# Designing a nanobody against a DUF982 protein

The target is a DUF982 domain-containing protein from Mesorhizobium: MTLVRPADGVSPGATRDGGAAMDEAWFSRPVPVANGISGEINNVLNANQAIDLLTKHWRGAGSQKHKTALRACRQAMNGGIAADLARDALIDAAREAHMLVE

The starting nanobody, numbered sequentially rather than by an antibody scheme: QVQLQESGGGLVAAGGSLRLSCAASGNISSIFLLGWYRQAPGKERELVASIASGGATNYADSVKGRFTISRDNAKNTVYLAMASLKPEDTAVYYCAALTALSAGYPFNSAEAYDYWGQGTQVTVSS

Every structure and outcome here is a computed prediction, with no laboratory measurement behind it.

## Design 1: A52S

A52S, in the binder's CDR2, ranks worse than the starting sequence, which remains the baseline. The alanine rests against target D88, and serine keeps that contact while adding a hydrogen bond. Elsewhere, binder F32 leaves target A72 and I81 for D88, among other small shifts. The lost nonpolar contact may outweigh the new bond.

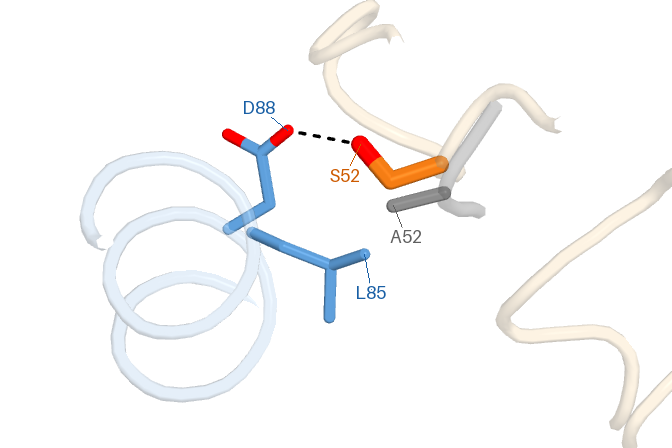
A52S beside target L85 and D88, with the old side chain in gray, the new one in orange and target residues in blue. In every panel, a dashed line is a polar contact in that particular model; a bond that most other predictions lack is treated as absent in the text.

## Design 2: S102P

Predicted affinity is lower with S102P in CDR3. The serine's backbone hydrogen-bonds to target R71, whereas proline only grazes that residue. Binder L101 picks up backbone bonds to target T68 and R71, but binder F32 loses its packing on T68, A72 and I81. Proline's ring restricts the backbone, which may force these adjustments.

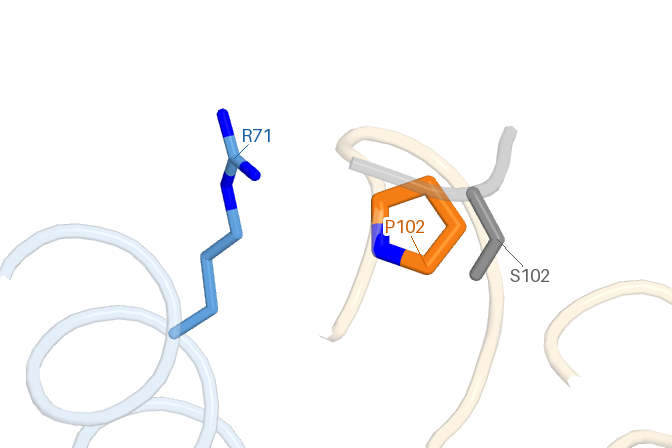
S102P and target R71.

## Design 3: L101Y and P106S

Together, the CDR3 mutations L101Y and P106S rank worse. Where leucine only brushes target Q64 and R71, tyrosine packs against R71 and hydrogen-bonds to it, and its backbone bonds to Q64. Position 106 stays peripheral. However, the binder shifts on the target, and its F32 again loses target A72 and I81. The cost cannot be assigned to either mutation.

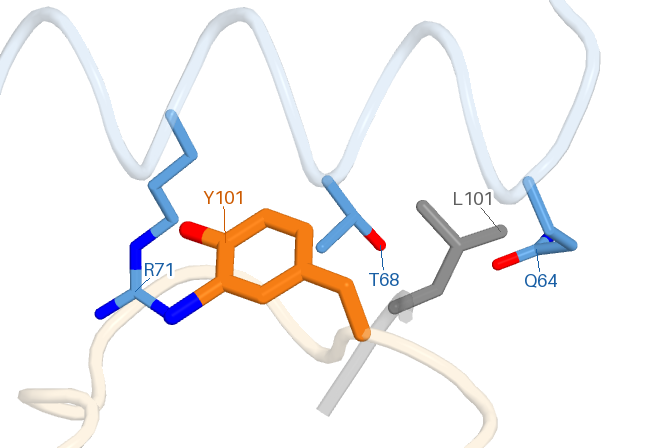
L101Y with target Q64, T68 and R71.

## Design 4: L101G

L101G ranks better and becomes the baseline. The leucine makes only glancing contact with target Q64 and R71, and glycine makes no persistent contact at all. Binder A100 even loses its packing on target T68, so the contacts do not explain the gain. Glycine may let CDR3 adopt a more comfortable backbone shape.

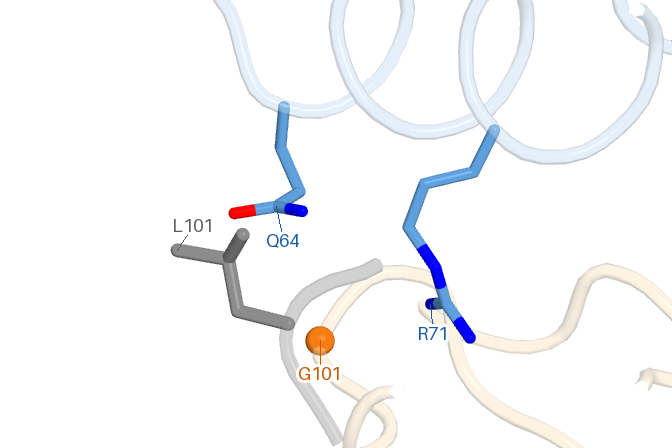
L101G near target Q64 and R71.

## Design 5: A56G

With A56G in CDR2, predicted affinity is far lower. In the baseline, this alanine packs against target D84 and L85 while its backbone hydrogen-bonds to D88. The glycine variant has no reliably modelled binding position. Removing the methyl group probably costs both a close fit and some of the stiffness that aims the backbone at D88.

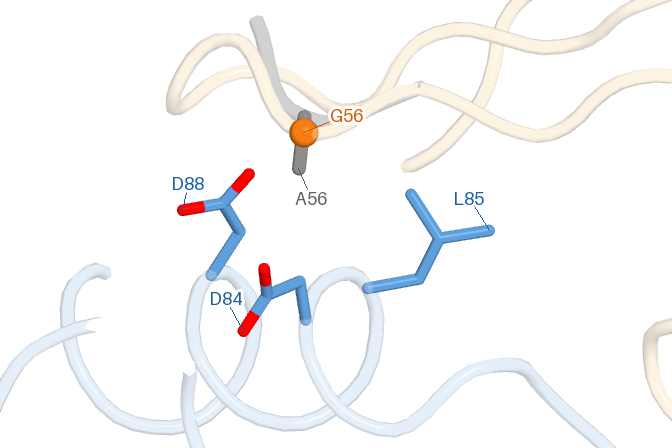
A56G with target D84, L85 and D88.

## Design 6: A52S

A52S, now on the baseline carrying G101, ranks far worse. Serine again bonds to target D88, and binder F32 again trades target A72 and I81 for D88. Binder G54 also loses its backbone bond to that aspartate. The serine may be displacing an existing partner of D88, which would leave little net gain in hydrogen bonding.

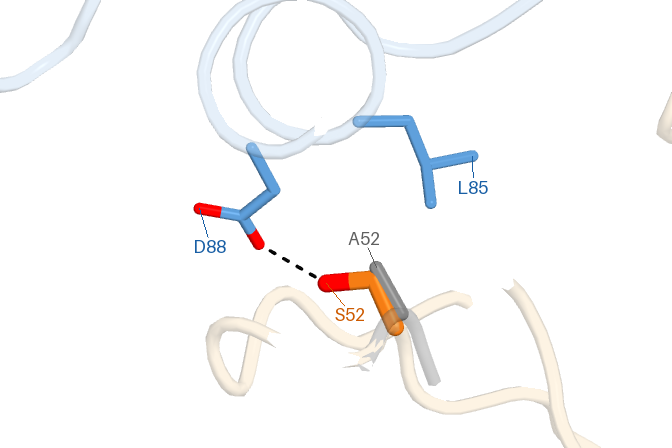
A52S next to target L85 and D88.

## Design 7: A52S and Y105K

Pairing A52S with Y105K in CDR3 also gives far lower predicted affinity. The serine bonds to target D88, and binder G54 loses its own bond there. The backbone of binder Y105 bonds to target R71 and Q75, but with lysine only the Q75 bond survives. Since A52S alone is already very costly, the lysine's share is unclear.

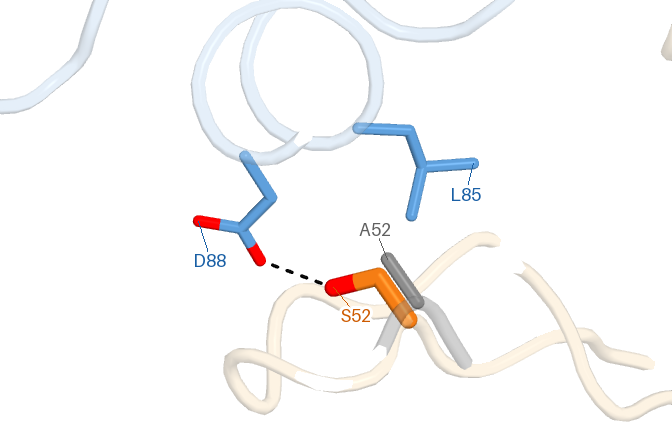
A52S shown with target L85 and D88.

## Design 8: A52S and A100Y

The combination of A52S and A100Y ranks better, and both mutations join G101 in the baseline. Serine adds its usual bond to target D88. In CDR3, A100 hardly reaches the target, whereas tyrosine lies against target Q64, K65, T68 and D92 and hydrogen-bonds to D92. Binder G101 and S102 gain bonds to target T68 and R71, respectively, although binder F32 gives up target A72 and I81.

This design differs from design 6 only at position 100, so the tyrosine accounts for the turnaround. Its ring probably fills unused space while its hydroxyl reaches the carboxylate. Whether S52 helps alongside it is not established.

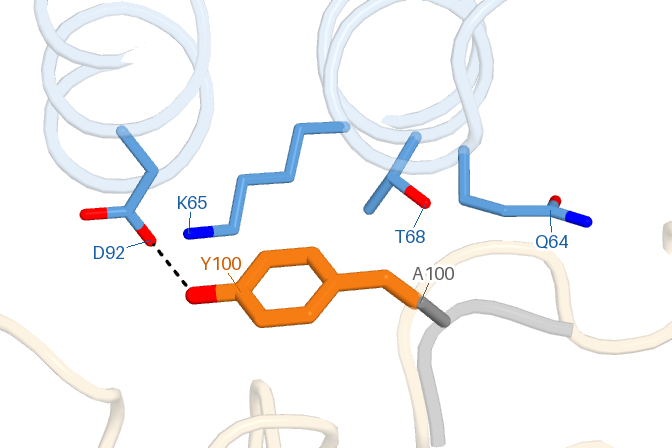
A100Y with target Q64, K65, T68 and D92.

## Design 9: Y105N

Y105N leaves predicted affinity about the same, and the baseline keeps its tyrosine. Asparagine preserves both backbone hydrogen bonds, to target R71 and Q75. This binder position appears to work through its main chain, with little need for an aromatic ring.

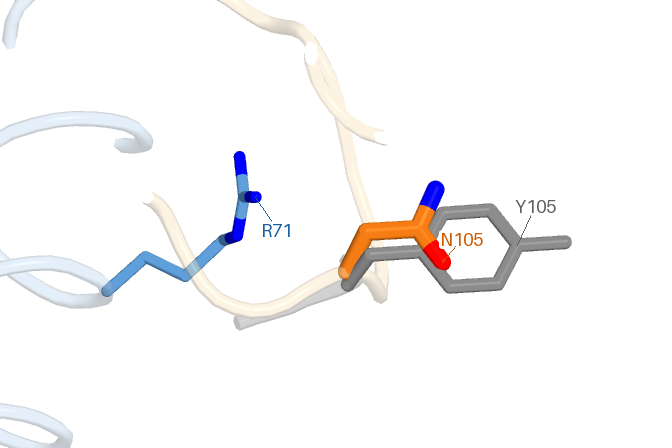
Y105N and target R71.

## Design 10: S52V and F107M

S52V with F107M ranks worse. Valine packs on target L85 and D88 but cannot make the serine's hydrogen bond. In CDR3, F107 spreads across target T68, R71, A72, Q75 and I81, and methionine loses the packing on T68 and Q75 while gaining a backbone bond to G80. Binder S53 also loses its bond to target D92. A flexible chain may cover this patch less well than a flat ring, but either mutation could be responsible.

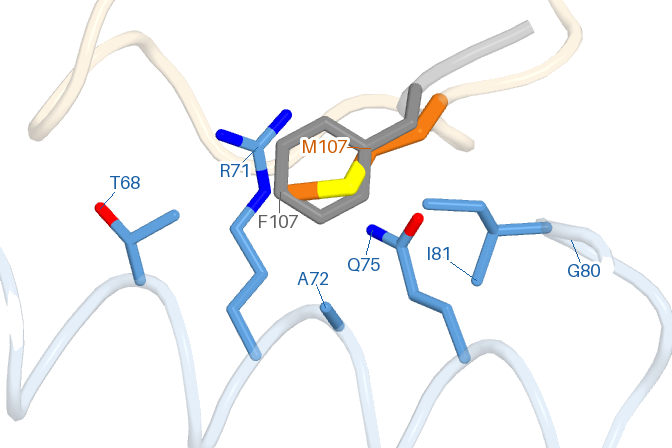
F107M among target T68, R71, A72, Q75, G80 and I81.

## Design 11: A103S and P106N

The ranking hardly moves with A103S and P106N, both in CDR3, so neither is kept. Position 103 loses its backbone bond to target R71, and position 106 still only skims target Q75. Binder S102 and Y105 also lose bonds to R71, while G104 gains one and G55 and Y100 add backbone bonds elsewhere. The loop seems able to exchange hydrogen bonds at little cost.

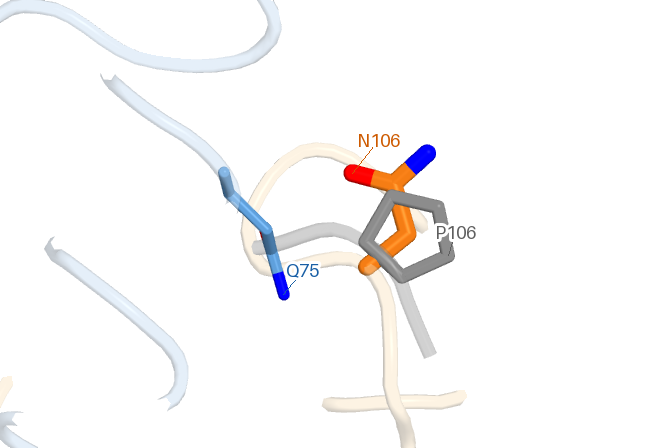
P106N beside target Q75.

## Design 12: S53P and Y100Q

Predicted affinity falls sharply with S53P and Y100Q. In CDR2, S53 hydrogen-bonds to target D92, and proline loses that bond. Glutamine at 100 bonds to target T68 and D92, but of the tyrosine's broad packing it retains only the contact with K65. Reduced coverage, the missing serine bond and proline's backbone constraint could each contribute.

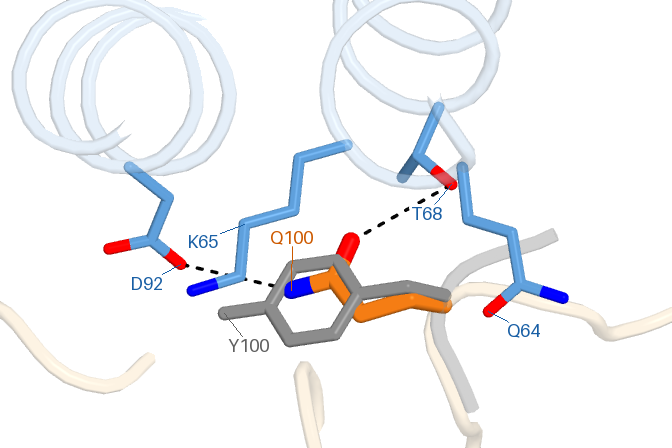
Y100Q with target Q64, K65, T68 and D92.

## Design 13: G101P

G101P ranks far worse. The glycine's backbone hydrogen-bonds to target T68. Proline packs on target Q64 instead, and binder F32 loses its own contact with T68. Proline has no amide hydrogen and allows few backbone angles, so the result fits the idea that this position benefits from conformational freedom.

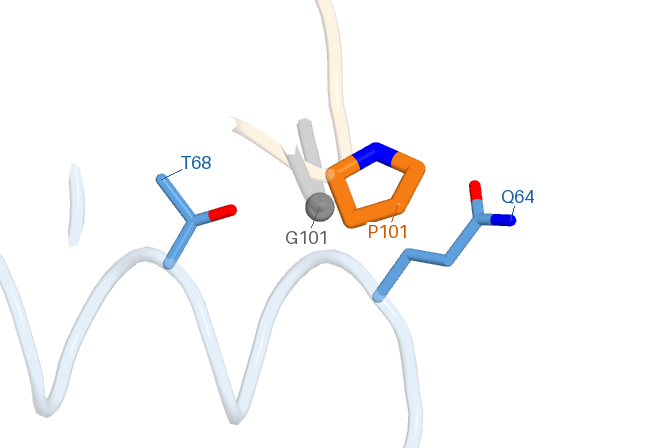
G101P near target Q64 and T68.

## Design 14: S52G and Y100L

S52G with Y100L ranks about level with the baseline, which stays in place. Glycine gives up the bond to target D88. Leucine packs on target K65 and T68 but loses Q64 and D92, and binder S53 also releases D92. Meanwhile, binder F32 returns to target A72 and I81, and binder L33 to target L85. Recovered nonpolar packing may offset the lost polar contacts.

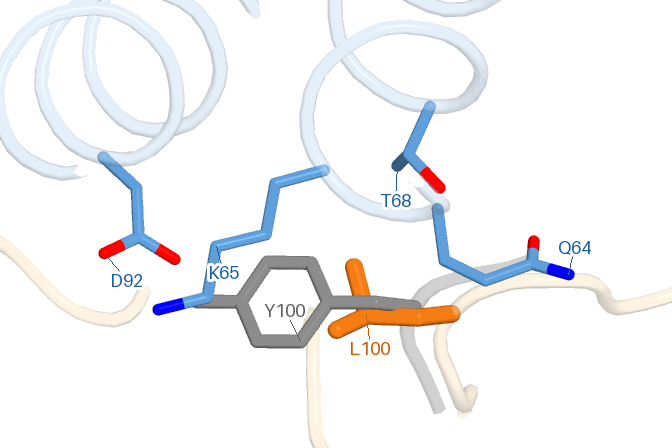
Y100L with target Q64, K65, T68 and D92.

## Design 15: L33F and A112R

Predicted affinity is much lower for L33F combined with A112R. In the baseline, L33 in CDR1 only brushes target L85, and A112 in CDR3 has no lasting target contact. The variant cannot be placed on the target with confidence. Either larger side chain might disturb the binder's own loop packing, but the contacts do not reveal the cause.

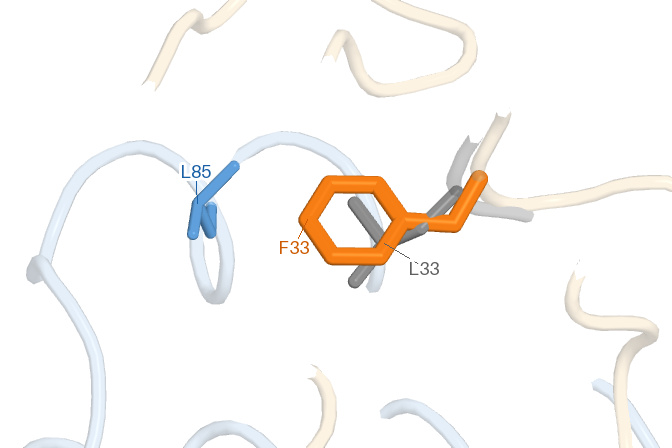
L33F and target L85.

## Design 16: F32R and Y100W

F32R plus Y100W ranks far worse. In the baseline, F32 in CDR1 packs on target T68, D88 and A89, next to the patch covered by binder Y100. No dependable binding arrangement emerges for the variant. Arginine puts a charge in place of a nonpolar ring, while tryptophan adds bulk and removes the hydroxyl suited to target D92. Either could spoil the fit.

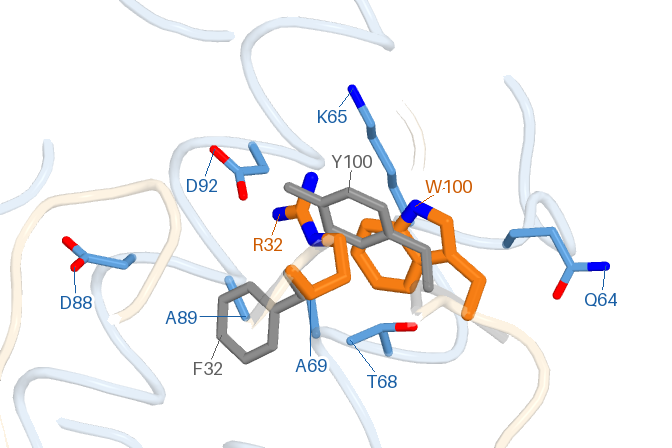
Y100W and F32R laid onto the earlier design's pose, with target Q64, K65, T68, A69, D88, A89 and D92.

## Design 17: L33P

L33P alone lowers predicted affinity greatly. Although the leucine has only marginal contact with target L85, the proline variant has no convincing modelled placement. Together with design 15, this suggests a structural role for L33, perhaps in supporting the neighboring binder residue F32.

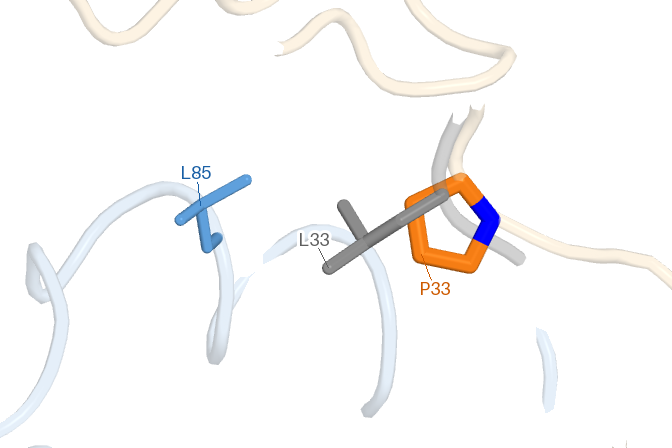
L33P laid onto the earlier design's pose, beside target L85.

## Design 18: G55P and S102K

G55P and S102K together make no clear difference to the ranking and are not retained. In CDR2, position 55 stays at the fringe of target D88, with proline also grazing target R29. Lysine at 102 loses the serine's side-chain and backbone bonds to target R71, and binder A103 loses its bond too. Those particular bonds appear dispensable, unless the proline compensates.

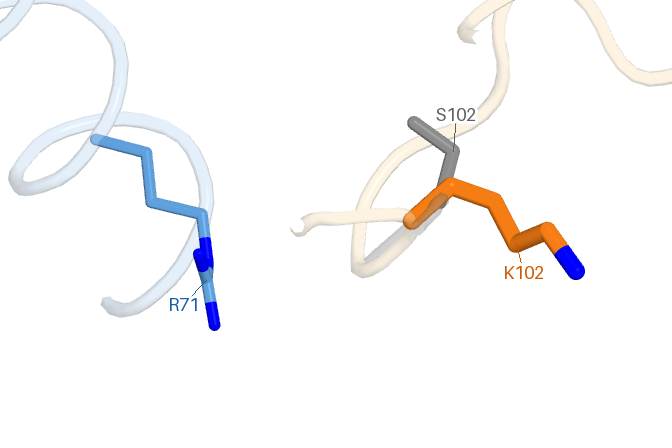
S102K and target R71.

## Design 19: S102R

With S102R, predicted affinity is essentially unchanged, so the baseline stands. Arginine keeps the backbone bond to target R71 but loses the serine's side-chain bond. Binder A103 lets go of R71, while binder G55 gains a backbone bond to target D88. A positive charge seems tolerated here, perhaps because a long side chain can point toward solvent.

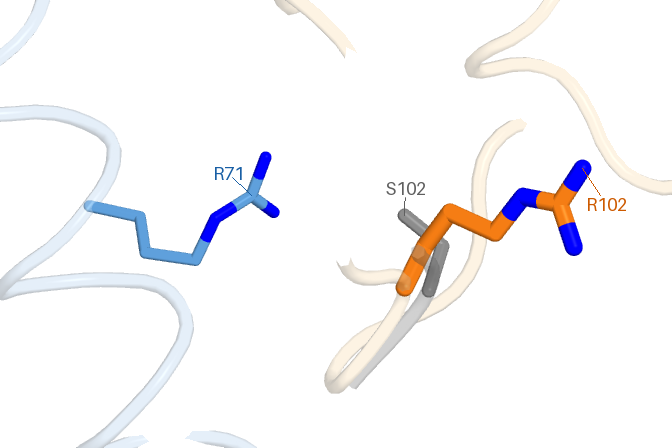
S102R beside target R71.

## What the target wants from a binder

The best design overall is design 8, which carries A52S, A100Y and L101G. It ranks far better than the starting nanobody, and its interface is predicted with confidence.

Its sequence: QVQLQESGGGLVAAGGSLRLSCAASGNISSIFLLGWYRQAPGKERELVASISSGGATNYADSVKGRFTISRDNAKNTVYLAMASLKPEDTAVYYCAALTYGSAGYPFNSAEAYDYWGQGTQVTVSS

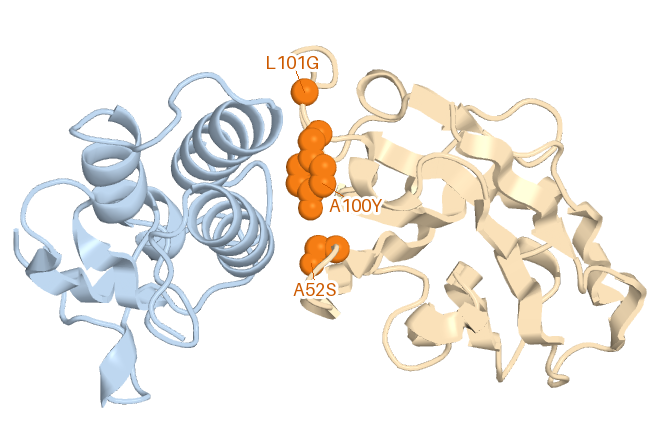
The final complex, with the target in pale blue, the binder in pale orange and side chains that differ from the start as orange spheres.

The predictions favor broad, largely nonpolar side chains against the target's helices. Binder F107 covers target T68, R71, A72, Q75 and I81, and binder F32 covers T68, D88 and A89. Both are best kept aromatic, although neither is tested alone. Position 100 favors tyrosine, which spans target Q64, K65 and T68 and bonds to D92. Leucine is a comparable alternative when paired with G52.

Against the target's acidic D88 and D92, the predictions favor small CDR2 residues. Binder A56 supplies a methyl group and a backbone bond, and S53 bonds to D92. Serine at 52 appears in an improved design only alongside Y100.

In CDR3, glycine is the favored residue at 101. Binder positions 102, 103 and 105 meet target R71, and 105 also Q75, mostly through the backbone, and they accept several side chains.

The predictions argue against proline at binder positions 33, 101 and 102, and against glycine at 56. Paired mutations also suggest caution with arginine at 32 or 112, phenylalanine at 33, proline at 53, and glutamine or tryptophan at 100. An added hydrogen bond is no guarantee of higher predicted affinity, especially when neighboring residues lose their packing.